The target is a DUF2188 domain-containing protein from Cupriavidus, possibly just one domain of it.

Target sequence: MLGDFVVLPARGGWALKVDGAATAILEYETREEAASIGALMAARRGVSLLIWDEDGGCACVQACAPTLP

The binder is a nanobody, numbered sequentially along its chain rather than by an antibody scheme.

Starting design: DVQLVESGGGLVQPGGSLRLSCAYSGSTSTFKMEDWYRQAPGKERELVAGILILDDDSADSTNYADSVKGRFTISRDSAKNTVYLQMNSLKPEDTAVYYCNALGLVNKRIRDYWGQGTQVTVSS

Here is the predicted structure of the unmutated complex.
């Protein structure tokens, strides 16, 4: 969806980016690191996080309304 | 460390305008999100507007809650380490404590920074 975040493979690791954007917000060595940060950011924005695997599969992590401290 | 200080809140009549400021002290080079939130009495804190800082030299991405689109404008002055929220056409339902927030990454770990809040009251 427009404005959603994605985690996808990148050279040397995993990238977190806005879906459809040319550049990454962050890059990490592991998918788990990128997904952890991406889930937090997506929840704060009220959007979804899409997590790709290495063979082209995709899992959606539904973002909830922001939970504040 | 990093500190955030809000200012510019106050009492205003419906249809009026206010400009909130959030001054950041300390190192801000790790920030990825610079956001404004608000919390009305008896309600959960909600995102009002935010700036997502991209990993290249392209323009920053902004986002707004549907309830404020067209009325509020978020902007950043990186030279002054300040984020502004221009609030126009204010309505009674905009009454809340407004908080600035910055989310940074230090050594690949999240650092979450909040101000103390500034009261905005829209009442006749």
């Amino acid at each position: 969806m427009l404005g959603d975040f994605v985690v996808l493979p990148a050279r040397g690791g995993w990238a977190l980016k806005v879906d459809g954007a040319a550049t990454a917000i962050l890059e990490y060595e592991t998918r788990e690191e990128a997904a952890s940060i991406g889930a937090l950011m997506a929840a704060r924005r009220g959007v979804s996080l899409l997590i790709w695997d290495e063979d082209g599969g995709c899992a959606c992590v539904q973002a909830c309304a922001p939970t504040l401290p | 460390d990093v500190q955030l200080v809000e200012s510019g809140g106050g009492l205003v009549q419906p249809g009026g305008s206010l400009r909130l400021s959030c001054a950041y002290s300390g190192s801000t080079s790790t920030f990825k999100m610079e956001d404004w939130y608000r919390q009305a009495p008896g309600k959960e804190r909600e995102l009002v507007a935010g700036i997502l800082i991209l990993d290249d030299d392209s323009a920053d991405s902004t986002n707004y809650a549907d309830s404020v689109k067209g009325r509020f404008t978020i902007s950043r002055d990186s030279a002054k380490n300040t984020v502004y929220l221009q609030m126009n056409s204010l309505k009674p339902e905009d009454t809340a404590v407004y908080y600035c927030n910055a989310l940074g990454l230090v050594n690949k770990r999240i650092r979450d920074y909040w101000g103390q809040g500034t009261q905005v009251t829209v009442s006749s």

The target's site spans helical Glu33, Ile37, Leu40, Met41, Arg44 and Arg45, strand residues Phe5, Val18 and Ile25 to Tyr28, and loop residues Thr23 and Ala24. All structures and binding outcomes here are computed, not measured. Each design changes the nanobody and is compared with the incumbent, the best so far. The first incumbent has no reliable modelled pose.

What does Asp55Ser in CDR2 do?

Prediction: Predicted affinity increases, and this becomes the incumbent. A pose emerges, with Ser55 hydrogen-bonding to the backbone of target Ala24 through both main chain and side chain. Removing a negative charge near target Glu27 may help.

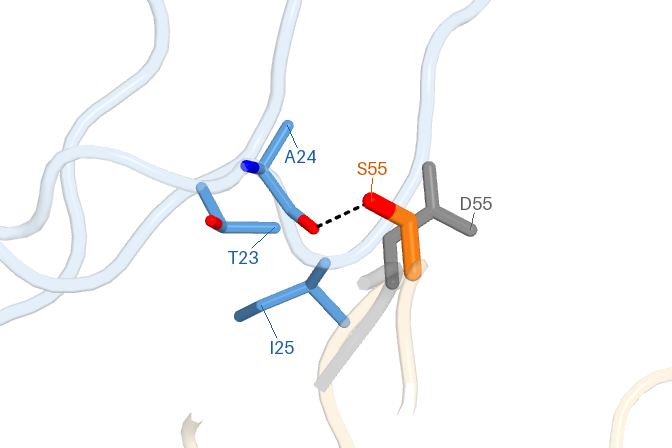
Asp55Ser beside target Thr23, Ala24 and Ile25, with the old side chain gray, the new orange and the target blue. Here and below, any dashes link polar atoms that lie close in one sampled model; only those that persist from model to model count as bonds in the text.

How do Met33Val in CDR1 and Asp112Met in CDR3 fare?

Prediction: The design comes out far behind, with no reliable pose. Binder Met33 lay against target Met41, Arg44 and Arg45, while Asp112 paired with Arg44. Shorter reach or lost charge could be responsible.

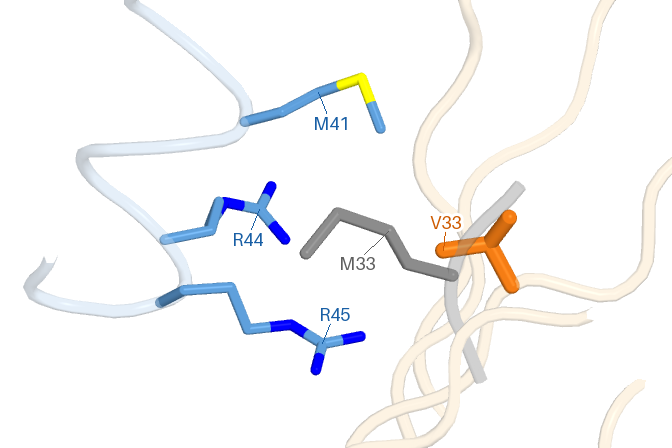
Met33Val, overlaid on the incumbent's pose, with target Met41, Arg44 and Arg45.

What about Met33Trp, Ile51Tyr (CDR2) and Leu105Met (CDR3)?

Prediction: Predicted affinity decreases sharply, and the pose is unresolved. Besides Met33's helix contacts, this risks Ile51's backbone hydrogen bond to target Arg45 and Leu105's packing on target Leu26 and Ile37. The new rings may crowd the interface.

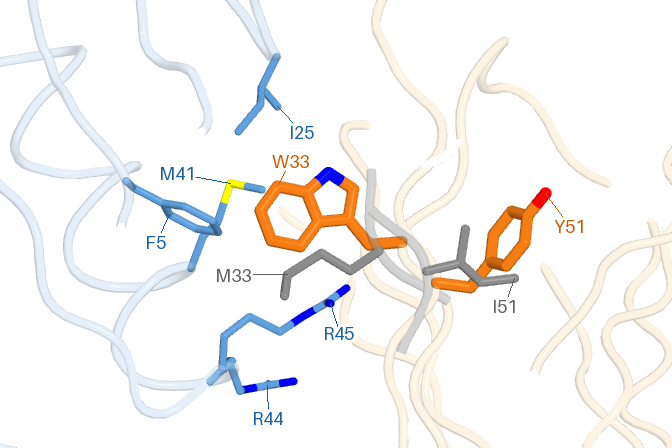
Met33Trp and Ile51Tyr, overlaid on the incumbent's pose, with target Phe5, Met41 and Arg45.

What follows from Asp35Gln in CDR1 and Asp56Gln in CDR2?

Prediction: Binding is much less likely, by the model, which settles on no pose. Binder Asp35 formed a salt bridge with target Arg45, whereas Asp56 only grazed target Thr23, so neutralizing Asp35 seems the likelier cost.

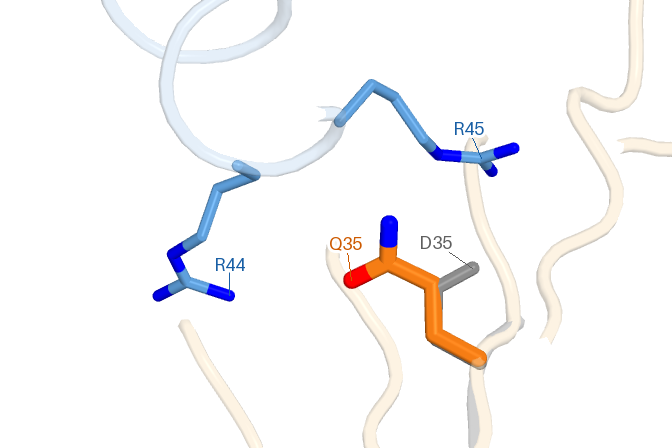
Asp35Gln, overlaid on the incumbent's pose, with target Arg44 and Arg45.

How does Ser55Leu compare?

Prediction: Predicted affinity is about unchanged, so Ser55 stays. Leucine keeps the main-chain bond to target Ala24 and trades serine's other bond for packing along Ala24 to Glu27. Binder Lys108 gains contact with target Tyr28, while Ile110 leaves target Ile37. These exchanges apparently balance.

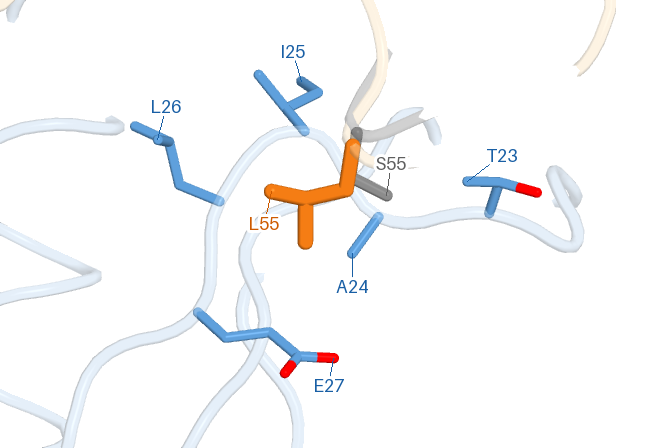
Ser55Leu beside target Thr23 to Glu27.

What happens with Ile51Asp and Leu103Gln (CDR3)?

Prediction: The pair is predicted to destabilize the complex severely, leaving no dependable pose. Binder Ile51 bonded to target Arg45 through backbone, and Leu103 rested on target Arg44. Polar replacements may remove hydrophobic support.

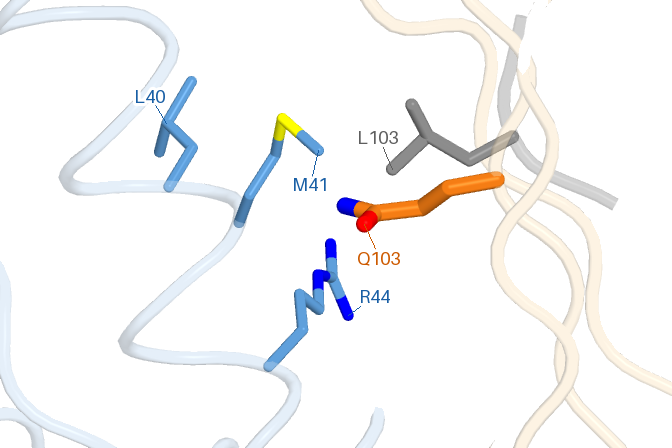
Leu103Gln beside target Leu40, Met41 and Arg44.

How do Asp35Gln, Leu54Ser (CDR2) and Asp112Tyr perform?

Prediction: They fall far behind, without a credible pose. The acids that paired with target Arg45 and Arg44 are gone, as is the leucine covering target Thr23 and Ile25. Any of these losses could matter.

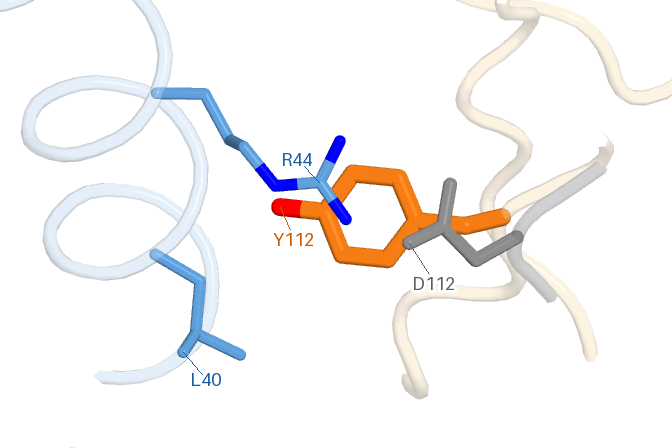
Asp112Tyr, overlaid on the incumbent's pose, with target Leu40 and Arg44.

What about Asp35Asn with Leu105Arg?

Prediction: They are predicted to weaken binding greatly, and no pose holds. Asparagine cannot keep Asp35's salt bridge to target Arg45, and arginine puts charge where leucine met hydrophobic target Leu26 and Ile37.

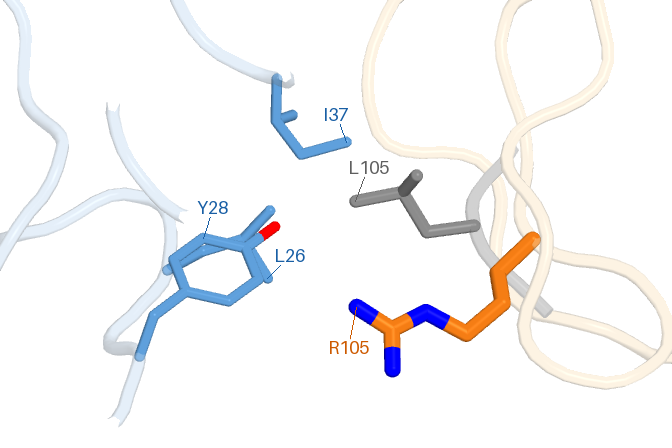
Leu105Arg beside target Leu26, Tyr28 and Ile37.

What does Ser55Leu do alongside Asn107Arg and Lys108Thr in CDR3?

Prediction: The trio is predicted to strengthen binding and becomes the incumbent. Leu55 again lines the target strand. Arg107 makes a backbone hydrogen bond with target Tyr28, where asparagine had no lasting contact. Thr108 replaces lysine's salt bridge to target Glu33 with packing on that residue and Ile37. Since Ser55Leu alone was neutral, the CDR3 changes probably contribute.

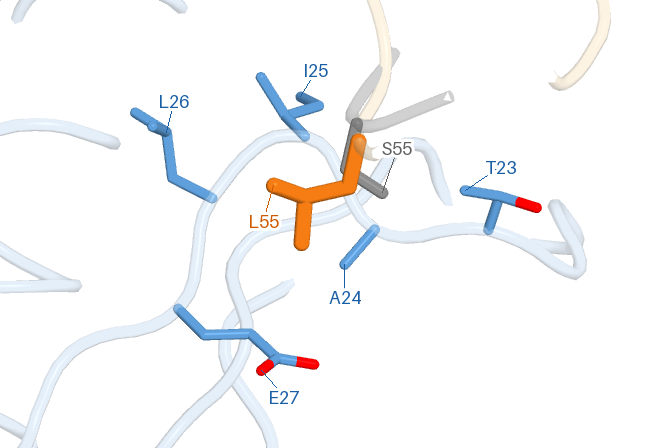
Ser55Leu with target Ala24, Ile25 and Glu27.

How do Met33Glu and Asp112Glu fare?

Prediction: The design comes out ahead and takes over as incumbent. Binder Glu33 gives up methionine's contacts with target Phe5 and Arg45 but still packs on Met41 and Arg44, adding a salt bridge to Arg44. Binder Glu112 keeps its bridge to that arginine, and Asp35 joins in. This acidic cluster plausibly outweighs losing Ile51's bond to target Arg45 and Leu105's contact with target Leu26.

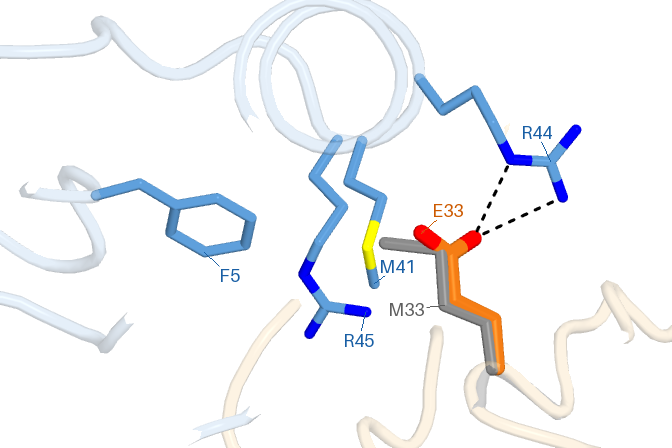
Met33Glu beside target Phe5, Met41, Arg44 and Arg45.

What does Leu54Asp do?

Prediction: Predicted affinity decreases. Aspartate still touches target Thr23 but loses Ile25, suggesting that this spot needs hydrophobic cover.

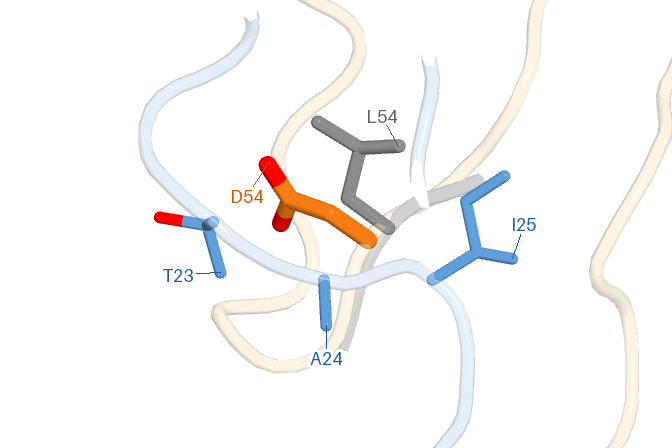
Leu54Asp beside target Thr23, Ala24 and Ile25.

And Leu55Phe?

Prediction: It is predicted to destabilize the complex markedly. The main-chain bond to target Ala24 survives, but packing on Ala24, Leu26 and Glu27 disappears. Binder Lys32 (CDR1) also loses its bond to target Ile25's backbone. The rigid ring probably fits this strand poorly.

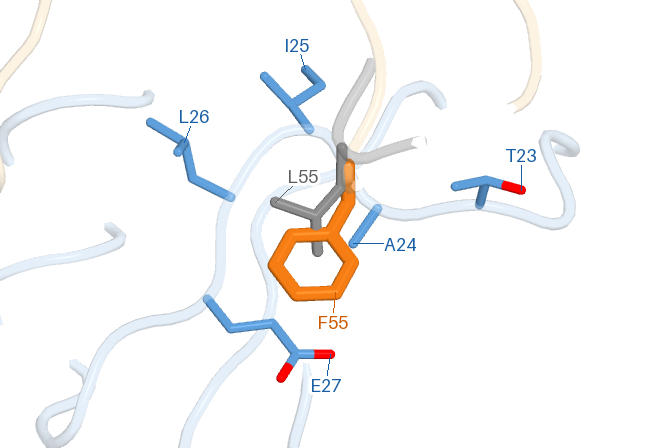
Leu55Phe beside target Thr23 to Glu27.

What follows from Leu52Val (CDR2), Leu54Ile and Arg107Lys?

Prediction: The design is much less likely to bind, by the model. Val52 keeps leucine's contacts with target Phe5, Ile25 and Arg45 and adds Val18. However, Ile54 loses target Ile25, Lys107 lacks arginine's salt bridge to target Glu33, and binder Lys32 and Leu55 lose strand contacts. Even conservative changes appear to disturb this fit.

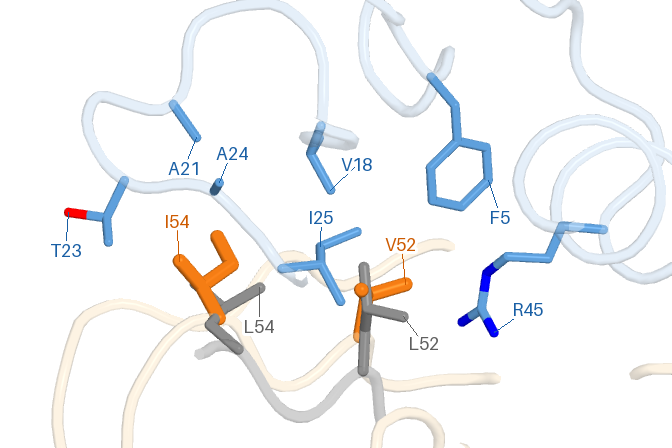
Leu52Val and Leu54Ile beside target Phe5, Val18, Thr23 and Ile25.

How do Asp35Glu and Gly50Asp (CDR2) compare?

Prediction: They come out behind. Glu35 keeps the bridge to target Arg44, and Asp50 forms one with Arg45, which glycine only brushed. Yet binder Leu52, Leu105 and Arg107 lose their holds on target Ile25, Ile37 and Tyr28, respectively. Extra charge pairing seemingly fails to compensate.

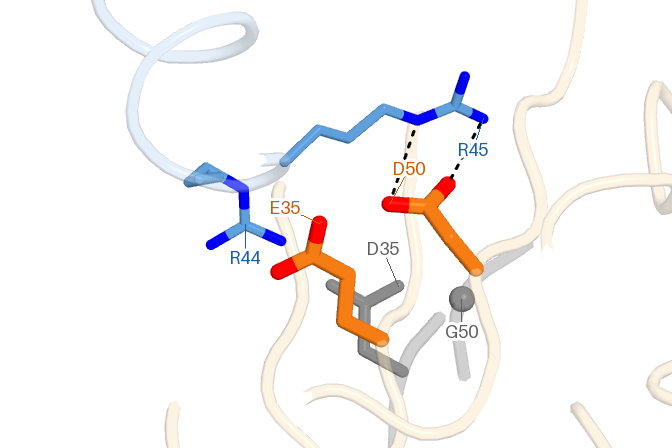
Asp35Glu and Gly50Asp beside target Arg44 and Arg45.

What about Gly50Leu, Asp56Leu and Glu112Asp?

Prediction: Predicted affinity decreases steeply, with no trustworthy pose. Binder Gly50 sat by target Arg45, Asp56 touched Thr23, and Glu112 bridged to Arg44. Aspartate at 112 served earlier incumbents, so the leucines are more suspect, though neither is isolated.

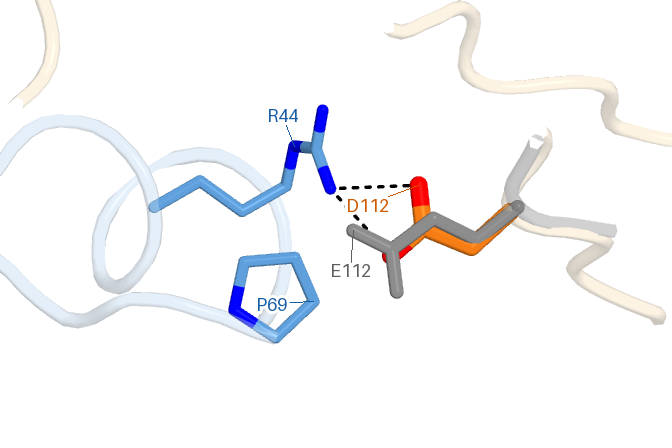
Glu112Asp with target Arg44 and Pro69.

What happens with Lys32His and Leu52Met?

Prediction: They are predicted to weaken binding drastically, leaving the pose uncertain. Lys32 bonded to target Ile25's backbone and lay along Ile25 and Leu26, which histidine may be too short to copy. Methionine could also alter Leu52's fit against target Phe5, Ile25 and Arg45.

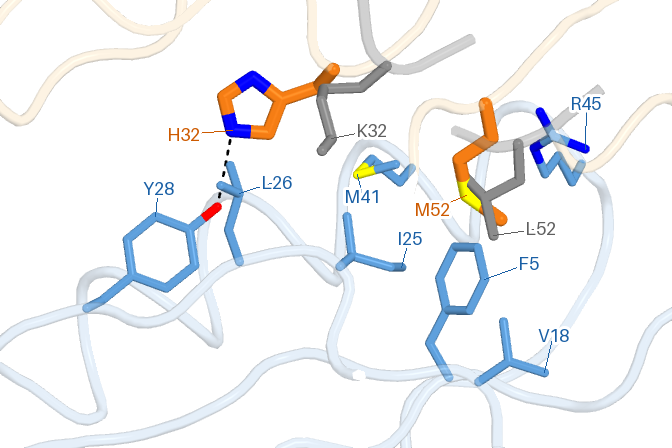
Lys32His and Leu52Met beside target Phe5, Ile25, Leu26 and Arg45.

How do binder changes Glu33Tyr and Leu105Ile perform?

Prediction: The design is roughly level with the incumbent, which stays. Tyr33 hydrogen-bonds to target Met41's backbone and packs on Met41, Arg44 and Arg45. Ile105 extends its contacts from target Ile37 to Leu26 and Met41. These gains may offset the salt bridges lost at binder positions 33, 35 and 107.

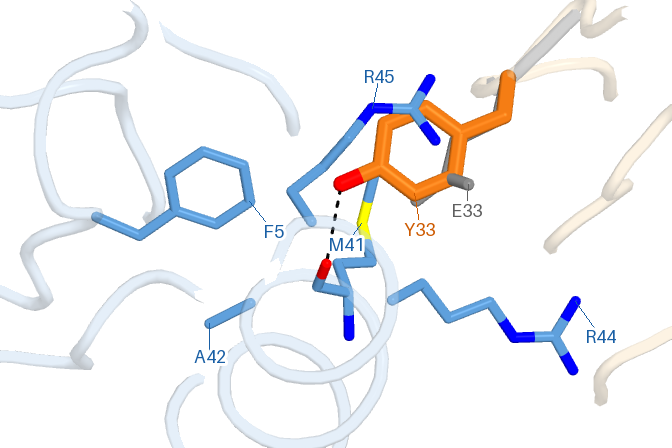
Binder Glu33Tyr beside target Met41, Arg44 and Arg45.

What do Lys32Tyr, Leu52Gln and Asp56Glu do?

Prediction: The design comes out far behind, lacking a convincing pose. Binder Lys32 and Leu52 both held target Ile25, and Asp56 touched Thr23. A ring replacing flexible lysine, or an amide near target Phe5, could explain it.

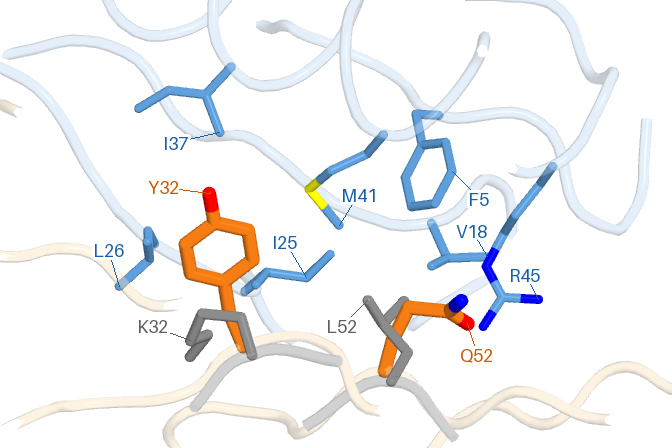
Lys32Tyr and Leu52Gln beside target Phe5, Ile25 and Leu26.

The best design carries Met33Glu, Asp55Leu, Asn107Arg, Lys108Thr and Asp112Glu. It is far ahead of the start in the prediction, though its modelled interface is only moderately certain.

Final design: DVQLVESGGGLVQPGGSLRLSCAYSGSTSTFKEEDWYRQAPGKERELVAGILILLDDSADSTNYADSVKGRFTISRDSAKNTVYLQMNSLKPEDTAVYYCNALGLVRTRIREYWGQGTQVTVSS

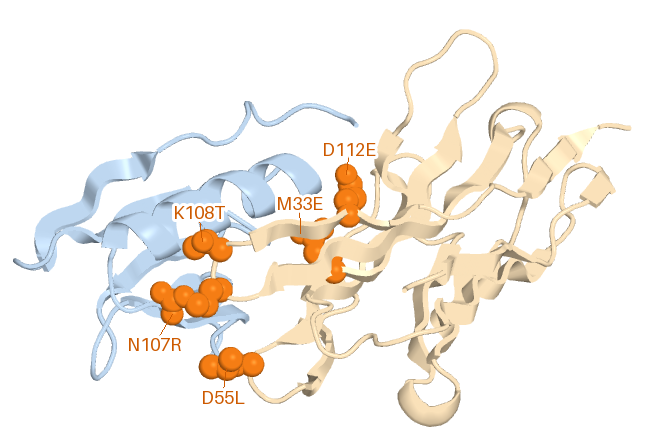
The final complex, target pale blue and binder pale orange, with side chains that differ from the start as orange spheres.

Around target Arg44, the predictions favor acids at binder positions 33, 35 and 112, with Leu103 alongside. Tyrosine at 33 does about as well when paired with Ile105. Along the target strand, they favor Lys32 bonding to Ile25's backbone, leucines at 52 and 54 covering Ile25, and serine or leucine at 55 bonding to Ala24. Around target Ile37, they favor aliphatic residues at 105 and 110 and threonine at 108, with Arg107 reaching target Tyr28 and Glu33.

The clearest things to avoid are aspartate at binder position 54 and aspartate or phenylalanine at 55. The predictions also disfavor neutralizing Asp35 or position 112, enlarging Gly50, and replacing Lys32 or Leu52, although those changes appear only in combinations.